# Designing a minibinder around a peroxidase's loop cysteine

A cysteine sits in a surface loop at this binding site, flanked by phenylalanines and a glycine. It belongs to our target, a glutathione peroxidase from Alphaproteobacteria, and the binder is an 85-residue helical miniprotein. All structures and binding effects here are computed, not measured.

Target: MFTALNTSSSMSAEDLYDLSFNSIDGSQIYLSDFKDKTIVIVNTASFCGFTRQFSGLQNIWEKYKKDGLVVIGIPSNDFNQEAKTNAEVKEFCEINFDVDFVLSETSNVRGQNAHPLFKFLFNNLGPRSVPKWNFYKYIIDKHGVPVNYYSSVTGPESEKFIIAIENELYS

Starting binder: ELEEEIEELEREYEAYARQNEIYFQRRLRQAQAAMQQQGGQNAAAAQGFQQEIQRILELREQNQEMLEEIYEEEMEQLEERLAQQ

Co-folded model of the target and the binder:
Amino acid sequence: MFTALNTSSSMSAEDLYDLSFNSIDGSQIYLSDFKDKTIVIVNTASFCGFTRQFSGLQNIWEKYKKDGLVVIGIPSNDFNQEAKTNAEVKEFCEINFDVDFVLSETSNVRGQNAHPLFKFLFNNLGPRSVPKWNFYKYIIDKHGVPVNYYSSVTGPESEKFIIAIENELYS
Amino acid sequence: ELEEEIEELEREYEAYARQNEIYFQRRLRQAQAAMQQQGGQNAAAAQGFQQEIQRILELREQNQEMLEEIYEEEMEQLEERLAQQ
């Protein structure tokens, strides 16, 4: 019997923790700062029909942050529904939805110029995990391994998404 | 379980399709009201409001197409899971 299960998980976790992104405020954030946390990554846009999901994302972060949840929003204009500047994106999210979970600078989330975090997600979850629209959601377990993705139509407070988060937090 | 997952997918798709239609109808009404109040000032103002209305209509159409593609892909994945059982 070969050790494929353990080897695959260990290699994937090390790749995640080598990555970083810039926050919407311009500081650098390293994924290694979230070691041992369950991480939710979401590609967002300020002027999309799904923007009510910002409130749901804030709610689940507030509910589960003490148990090791991290929520990271990655704003993107790849679907032509984002503001022109990071300052405008931040203001929109804070004023309209009282968001205070982590937001990155506006980034590409698909295609050749996709941020390395999204390339990591796609390499681990397959080509169907490439976001077709705003508010795709990705769960990364406490070992840095992506475990699943969810499309725009799966709300962050939906039963299946909540069960998925709790499975990773409390298993 | 599969039947329940199909029903949940149908509900999620229908709910978000309805929410997005409400969103775009609100944006369209706001843009049309702005044009009615401010678009008569000169030709450039009128053209600007017309371009915004057209952009909203294009985004609405793009959103509907993407929702349909998301639905089709998720249904295909459910069918693939059934075939593996």
């Amino acid at each position: 019997m070969f050790t494929a299960l353990n080897t695959s998980s260990s290699m994937s976790a090390e790749d995640l923790y080598d990555l970083s992104f810039n926050s919407i405020d311009g500081s650098q954030i390293y994924l290694s700062d979230f070691k041992d946390k369950t991480i939710v990554i979401v590609n967002t846009a300020s002027f999309c029909g799904f923007t009510r999901q910002f409130s749901g994302l804030q709610n689940i972060w507030e509910k589960y942050k003490k148990d090791g949840l991290v929520v990271i929003g990655i704003p993107s204009n790849d679907f032509n529904q984002e503001a022109k500047t990071n300052a405008e994106v931040k203001e929109f999210c804070e004023i309209n939805f009282d968001v205070d979970f982590v937001l990155s600078e506006t980034s590409n989330v698909r295609g050749q110029n996709a941020h390395p975090l999204f390339k990591f997600l796609f390499n681990n979850l397959g080509p169907r995990s490439v976001p077709k629209w705003n508010f795709y959601k990705y769960i990364i377990d406490k070992h840095g391994v992506p475990v699943n993705y969810y499309s725009s139509v799966t709300g962050p407070e939906s039963e299946k998404f909540i069960i998925a988060i709790e499975n990773e937090l409390y298993s | 379980e599969l039947e329940e997952e199909i029903e949940e997918l149908e509900r999620e798709y229908e709910a978000y399709a309805r929410q997005n239609e409400i969103y775009f109808q609100r944006r369209l009404r706001q843009a049309q009201a702005a044009m009615q109040q401010q678009g008569g000032q000169n030709a450039a103002a009128a053209q600007g409001f017309q371009q915004e209305i057209q952009r909203i209509l294009e985004l609405r159409e793009q959103n509907q197409e993407m929702l349909e593609e998301i639905y089709e892909e998720e249904m295909e994945q459910l069918e693939e899971r059934l075939a593996q059982q």

The binder's first helix lies across that loop, Phe47 to Phe50, and reaches the target's Val153. Its second helix runs past the target's Trp133, Lys132 and Arg128. Each mutant is compared with the reference, the best design so far.

## E12N

Q: The binder's Glu12, in the first helix, rests on the target's Val153 and forms a salt bridge with Lys160. Does E12N leave predicted affinity intact?

A: Yes, it is about the same, and the reference stands. Asn12 only grazes Val153 and loses the salt bridge, which suggests that this charge pair contributes little.

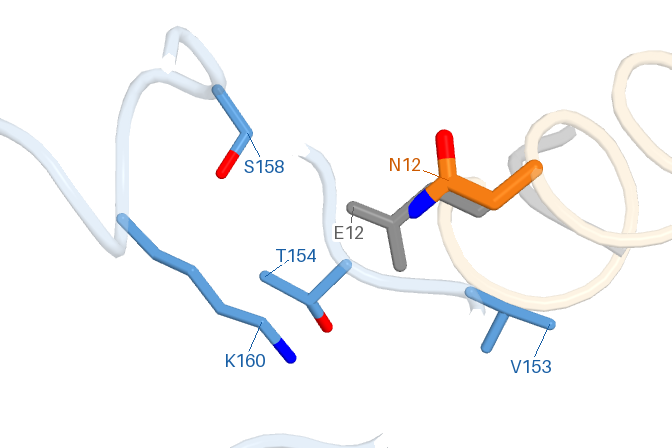
E12N near the target's Val153 and Lys160, with the old side chain gray, the new one orange and target residues blue. These views use one predicted model apiece and draw its polar contacts as dashes; the text follows the consensus of the predictions, so the two can differ.

## Q30E

Q: Gln30, in the binder's first helix, makes no lasting contact with the target. What would you expect Q30E to do to binding?

A: Probably nothing: the prediction is flat, so Gln30 stays. Glutamate makes no lasting contact either, leaving its charge without an obvious partner.

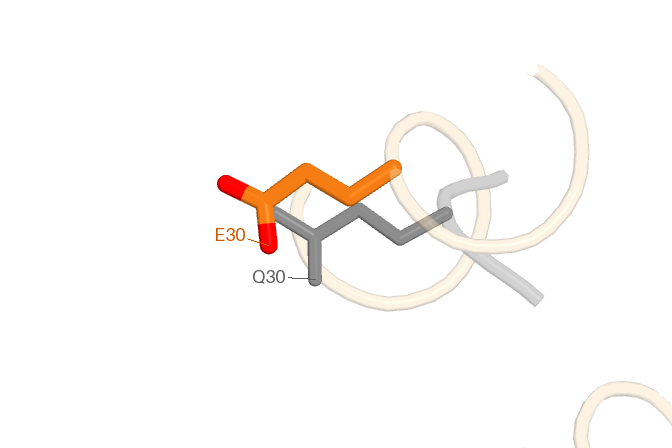
Q30E, with no target residue near enough to draw.

## I70L

Q: The binder's Ile70, in the second helix, nestles against the target's Lys132 and Val153. Does the binder attach better after I70L?

A: No, it is predicted to attach less well, and we keep Ile70. The mutant has no reliable pose to inspect. Leucine is equally greasy but branches farther from the backbone, so shape may matter here.

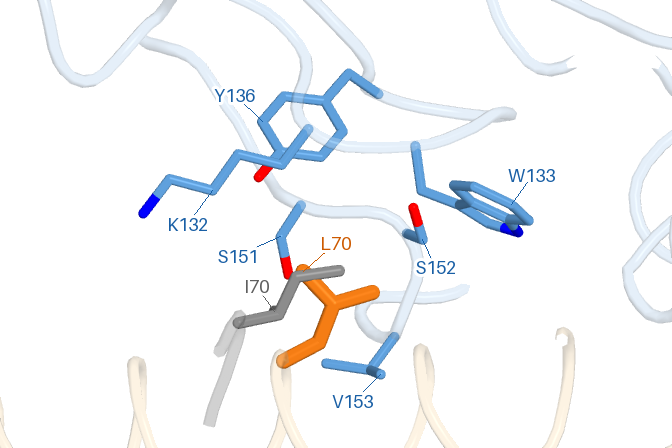
I70L beside the target's Lys132, Trp133 and Val153.

## Y23K

Q: Tyr23, in the binder's first helix, covers the target's Cys48 and Gly49 and hydrogen bonds to the Phe47 backbone. Is Y23K harmful or helpful to the complex?

A: Very harmful in the prediction, so it is dropped. No dependable pose emerges. A flexible, charged chain is plausibly a poor substitute for a flat ring on this nonpolar loop.

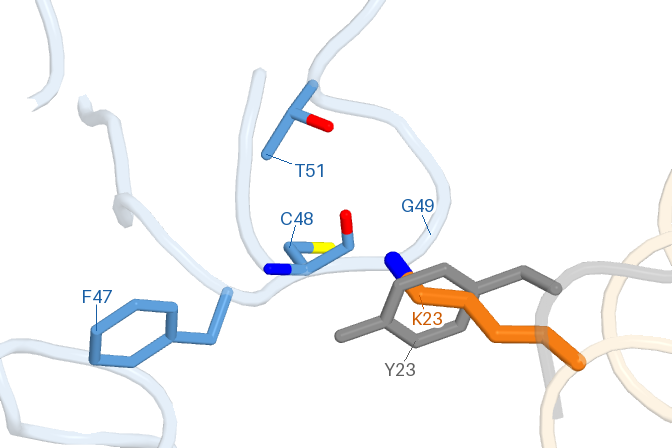
Y23K at the target's Phe47, Cys48 and Gly49.

## A15L

Q: The binder's Ala15, in the first helix, has no steady partner on the target. What is your call on A15L: keep, cut or indifferent?

A: Keep; predicted binding improves, and this becomes the reference. Leu15 has no steady partner either, but the binder's Glu8 gains a hydrogen bond to the target's Glu159 backbone, while Glu12 touches Thr154 and bonds to the Gly155 backbone. The benefit may be indirect, since leucine's own contacts don't explain it.

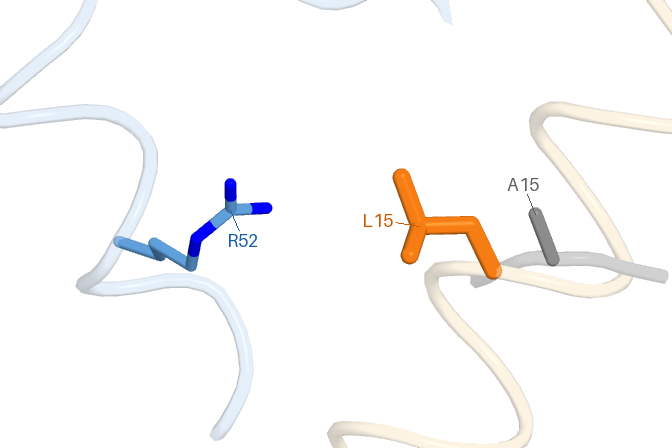
A15L with the target's Arg52.

## E12M

Q: The binder's Glu12 now lies against the target's Thr154 and bonds to the Gly155 backbone. Does E12M give better affinity than the reference?

A: No, predicted affinity is poorer, and the change is discarded. The binder shifts pose, with Met12 on the target's Val153. A long side chain without a good hydrogen-bonding group may suit this spot badly.

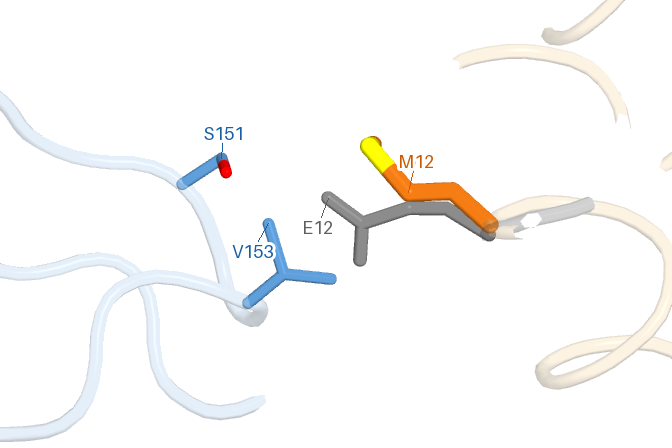
E12M near the target's Ser151 and Val153, with the old binder laid onto the new pose.

## E12K

Q: Starting again from the binder's Glu12, with the same contacts to the target's Thr154 and Gly155, does E12K leave affinity intact?

A: No, modelled affinity drops, so Glu12 remains. The pose moves again, and Lys12 merely brushes the target's Tyr136, Ser151 and Val153. Since uncharged methionine also fares worse, charge reversal is unlikely to be the whole explanation.

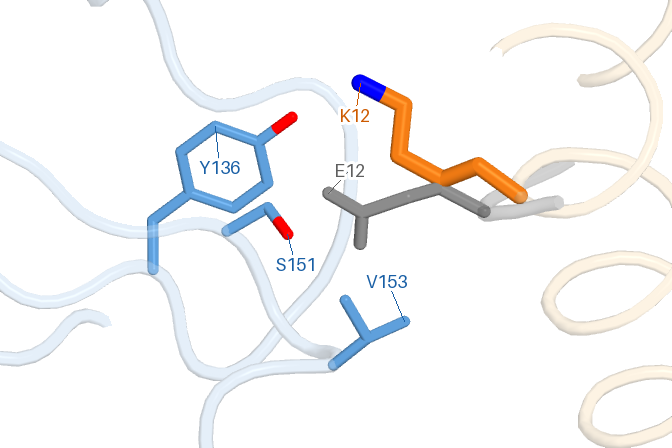
E12K near the target's Tyr136, Ser151 and Val153, with the old binder superimposed on the new pose.

## Y23L

Q: In the reference, the binder's Tyr23 spans the target's Phe47, Cys48 and Gly49, keeping its backbone hydrogen bond. What should Y23L do to binding strength?

A: Weaken it, according to the prediction, so tyrosine stays. Leu23 reaches only Cys48, and the binder's Glu8, Glu12 and Tyr16 each lose a contact. Together with Y23K, this suggests that the loop favors a broad ring and that hydrophobicity alone falls short.

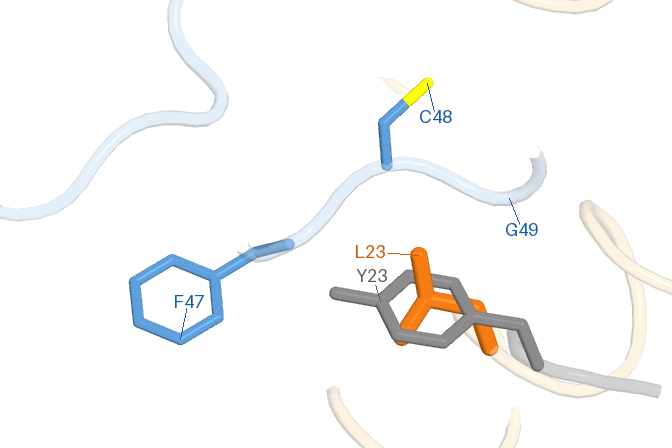
Y23L over the target's Phe47, Cys48 and Gly49.

## Y16L

Q: Tyr16, in the binder's first helix, touches the target's Phe50, Gln53, Val153 and Gly155. Does Y16L make the binder attach better?

A: Yes, it is predicted to attach better, giving a new reference that also carries A15L. Leu16 sits against the target's Phe50 and Ser152. The binder's Gln19 gains contact with Arg52 and its Asn63 bonds to Gln81, although its Glu12 leaves Thr154 and its Glu74 loses a salt bridge to Lys160. The smaller side chain may let the helices settle more comfortably.

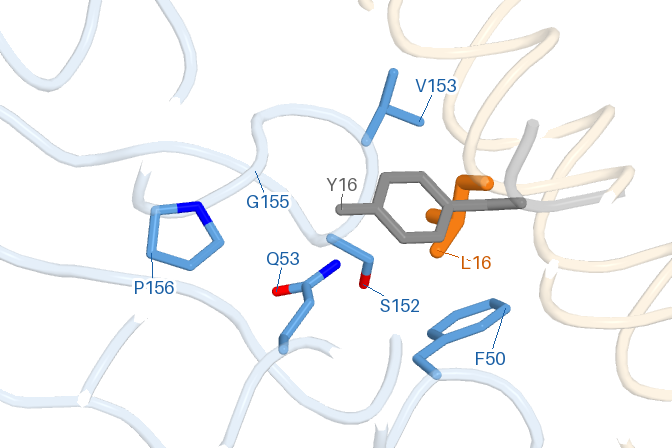
Y16L among the target's Phe50, Gln53, Ser152 and Val153.

## N63D

Q: The binder's Asn63, in the second helix, hydrogen bonds to the target's Gln81 and Trp133. Is N63D harmful or helpful?

A: Helpful, by the prediction, and it joins the reference. Asp63 keeps both bonds, adds one to the target's Gly49 backbone and presses against Phe50. Both of its side-chain oxygens accept hydrogen bonds, which likely suits this cluster of donors.

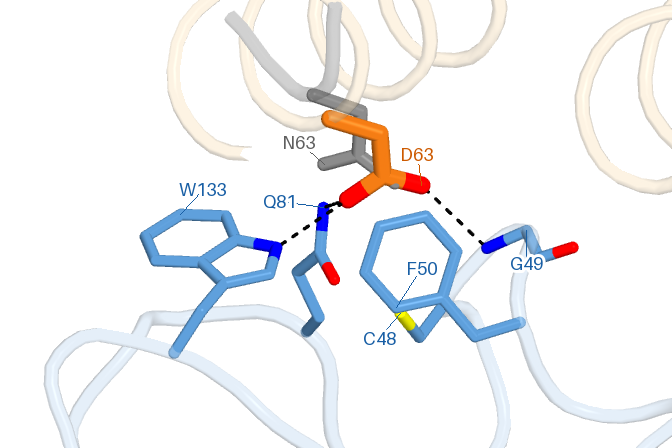
N63D beside the target's Gly49, Phe50, Gln81 and Trp133.

## L59V

Q: Leu59, in the binder's second helix, leans on the target's Gln81. Keep, cut or indifferent for L59V?

A: Cut; predicted binding worsens. Val59 hardly reaches the target's Phe47 and Gln81. The binder's Tyr23 also loses its packing on Phe47, and its Glu8 the bond to Glu159. Valine is probably too short.

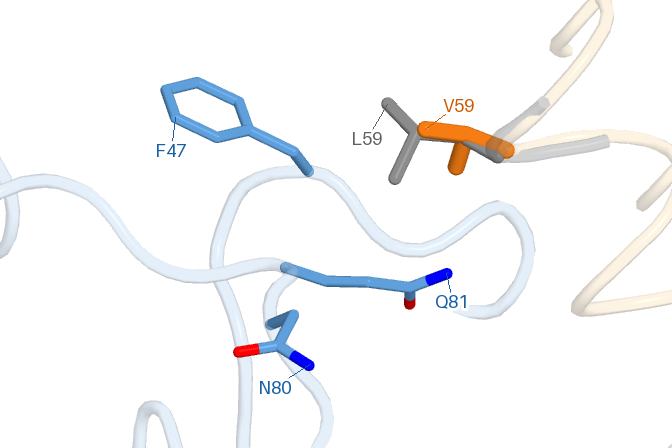
L59V near the target's Phe47, Asn80 and Gln81.

## F24M

Q: The binder's Phe24, in the first helix, lies on the target's Gly49. Does F24M offer better affinity than the reference?

A: No, computed affinity is poorer, so Phe24 stays. Met24 only skims the cysteine loop. The binder's Glu8 loses its backbone bonds, and new salt bridges to the target's Lys160 and Arg128 don't compensate. Glycine exposes flat backbone, which a ring may cover better.

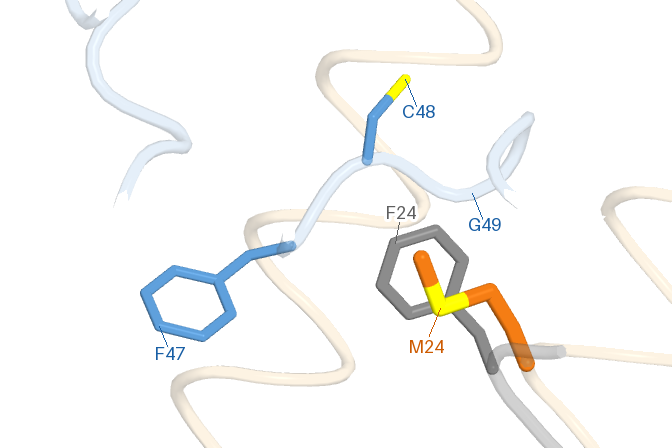
F24M at the target's Phe47, Cys48 and Gly49.

## L59H

Q: The binder's Leu59 still rests on the target's Gln81. Does L59H leave affinity intact?

A: Yes, predicted affinity holds, and the reference is unchanged. His59 keeps the Gln81 contact and bonds to the target's Asn80 backbone, while the binder's Arg27 engages Phe47. Set beside valine, this suggests that reach matters more than polarity here.

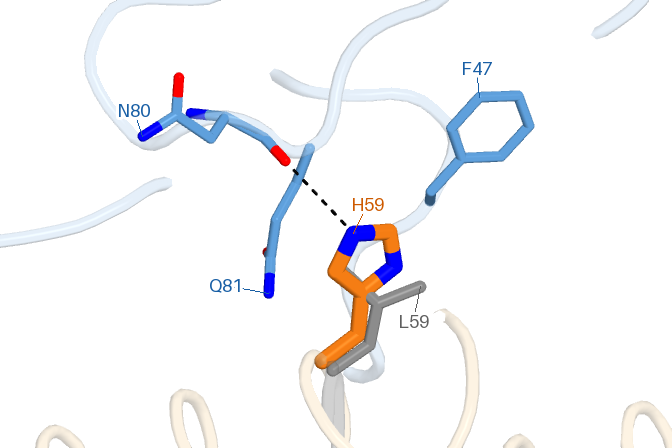
L59H near the target's Phe47, Asn80 and Gln81.

## E12N

Q: With A15L, Y16L and N63D in place, the binder's Glu12 touches the target's Val153 and Ser158 and bonds to the Gly155 backbone. What would you expect from E12N now?

A: Little difference in predicted binding, so Glu12 stays. Asn12 keeps only Val153. The binder's Leu16 gains contact with that valine, and its Glu8 loses the bond to Glu159. Neither the charge nor the Gly155 bond seems essential, so methionine and lysine may simply have been too long.

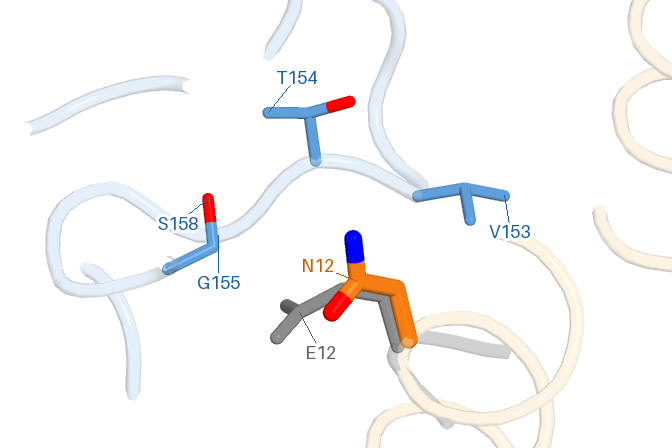
E12N near the target's Val153, Gly155 and Ser158.

## Q77D

Q: Gln77, in the binder's second helix, lies against the target's Arg128. Does the binder attach better after Q77D?

A: No, it is predicted to attach about as before, and we retain Gln77. Asp77 forms a salt bridge with Arg128, while the binder's Glu73 stops packing against Lys132. Surface charge pairs often gain little because they compete with water.

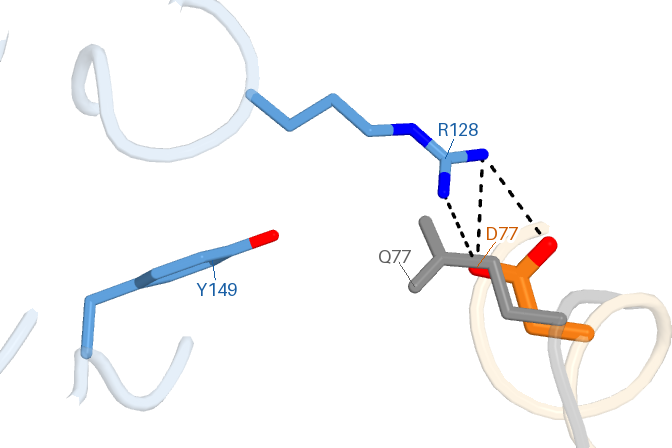
Q77D beside the target's Arg128 and Tyr149.

## What this target wants

The best design carries A15L, Y16L and N63D. It is predicted to bind far better than the start, with a confidently modelled interface.

Final binder: ELEEEIEELEREYELLARQNEIYFQRRLRQAQAAMQQQGGQNAAAAQGFQQEIQRILELREQDQEMLEEIYEEEMEQLEERLAQQ

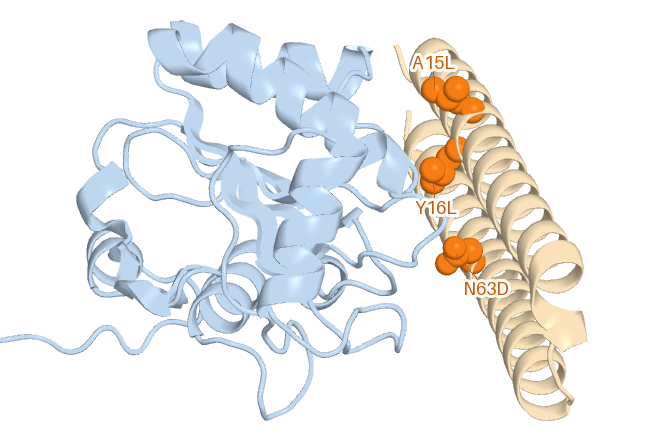
The final complex, with the target pale blue, the binder pale orange and the changed side chains as orange spheres.

The predictions favor aromatic rings at binder positions 23 and 24 over the target's cysteine loop, leucine at 16 against Phe50, and aspartate at 63 among Gly49, Gln81 and Trp133. They prefer isoleucine at 70 against Lys132 and Val153, enough reach at 59 to meet Gln81, and glutamate or asparagine at 12. Leucine at 15 appears to help indirectly.

They disfavor replacing either ring with the nonaromatic residues tried, above all lysine at 23, along with methionine or lysine at 12, valine at 59 and leucine at 70. Salt bridges at the edges of the site seem to offer little predicted gain.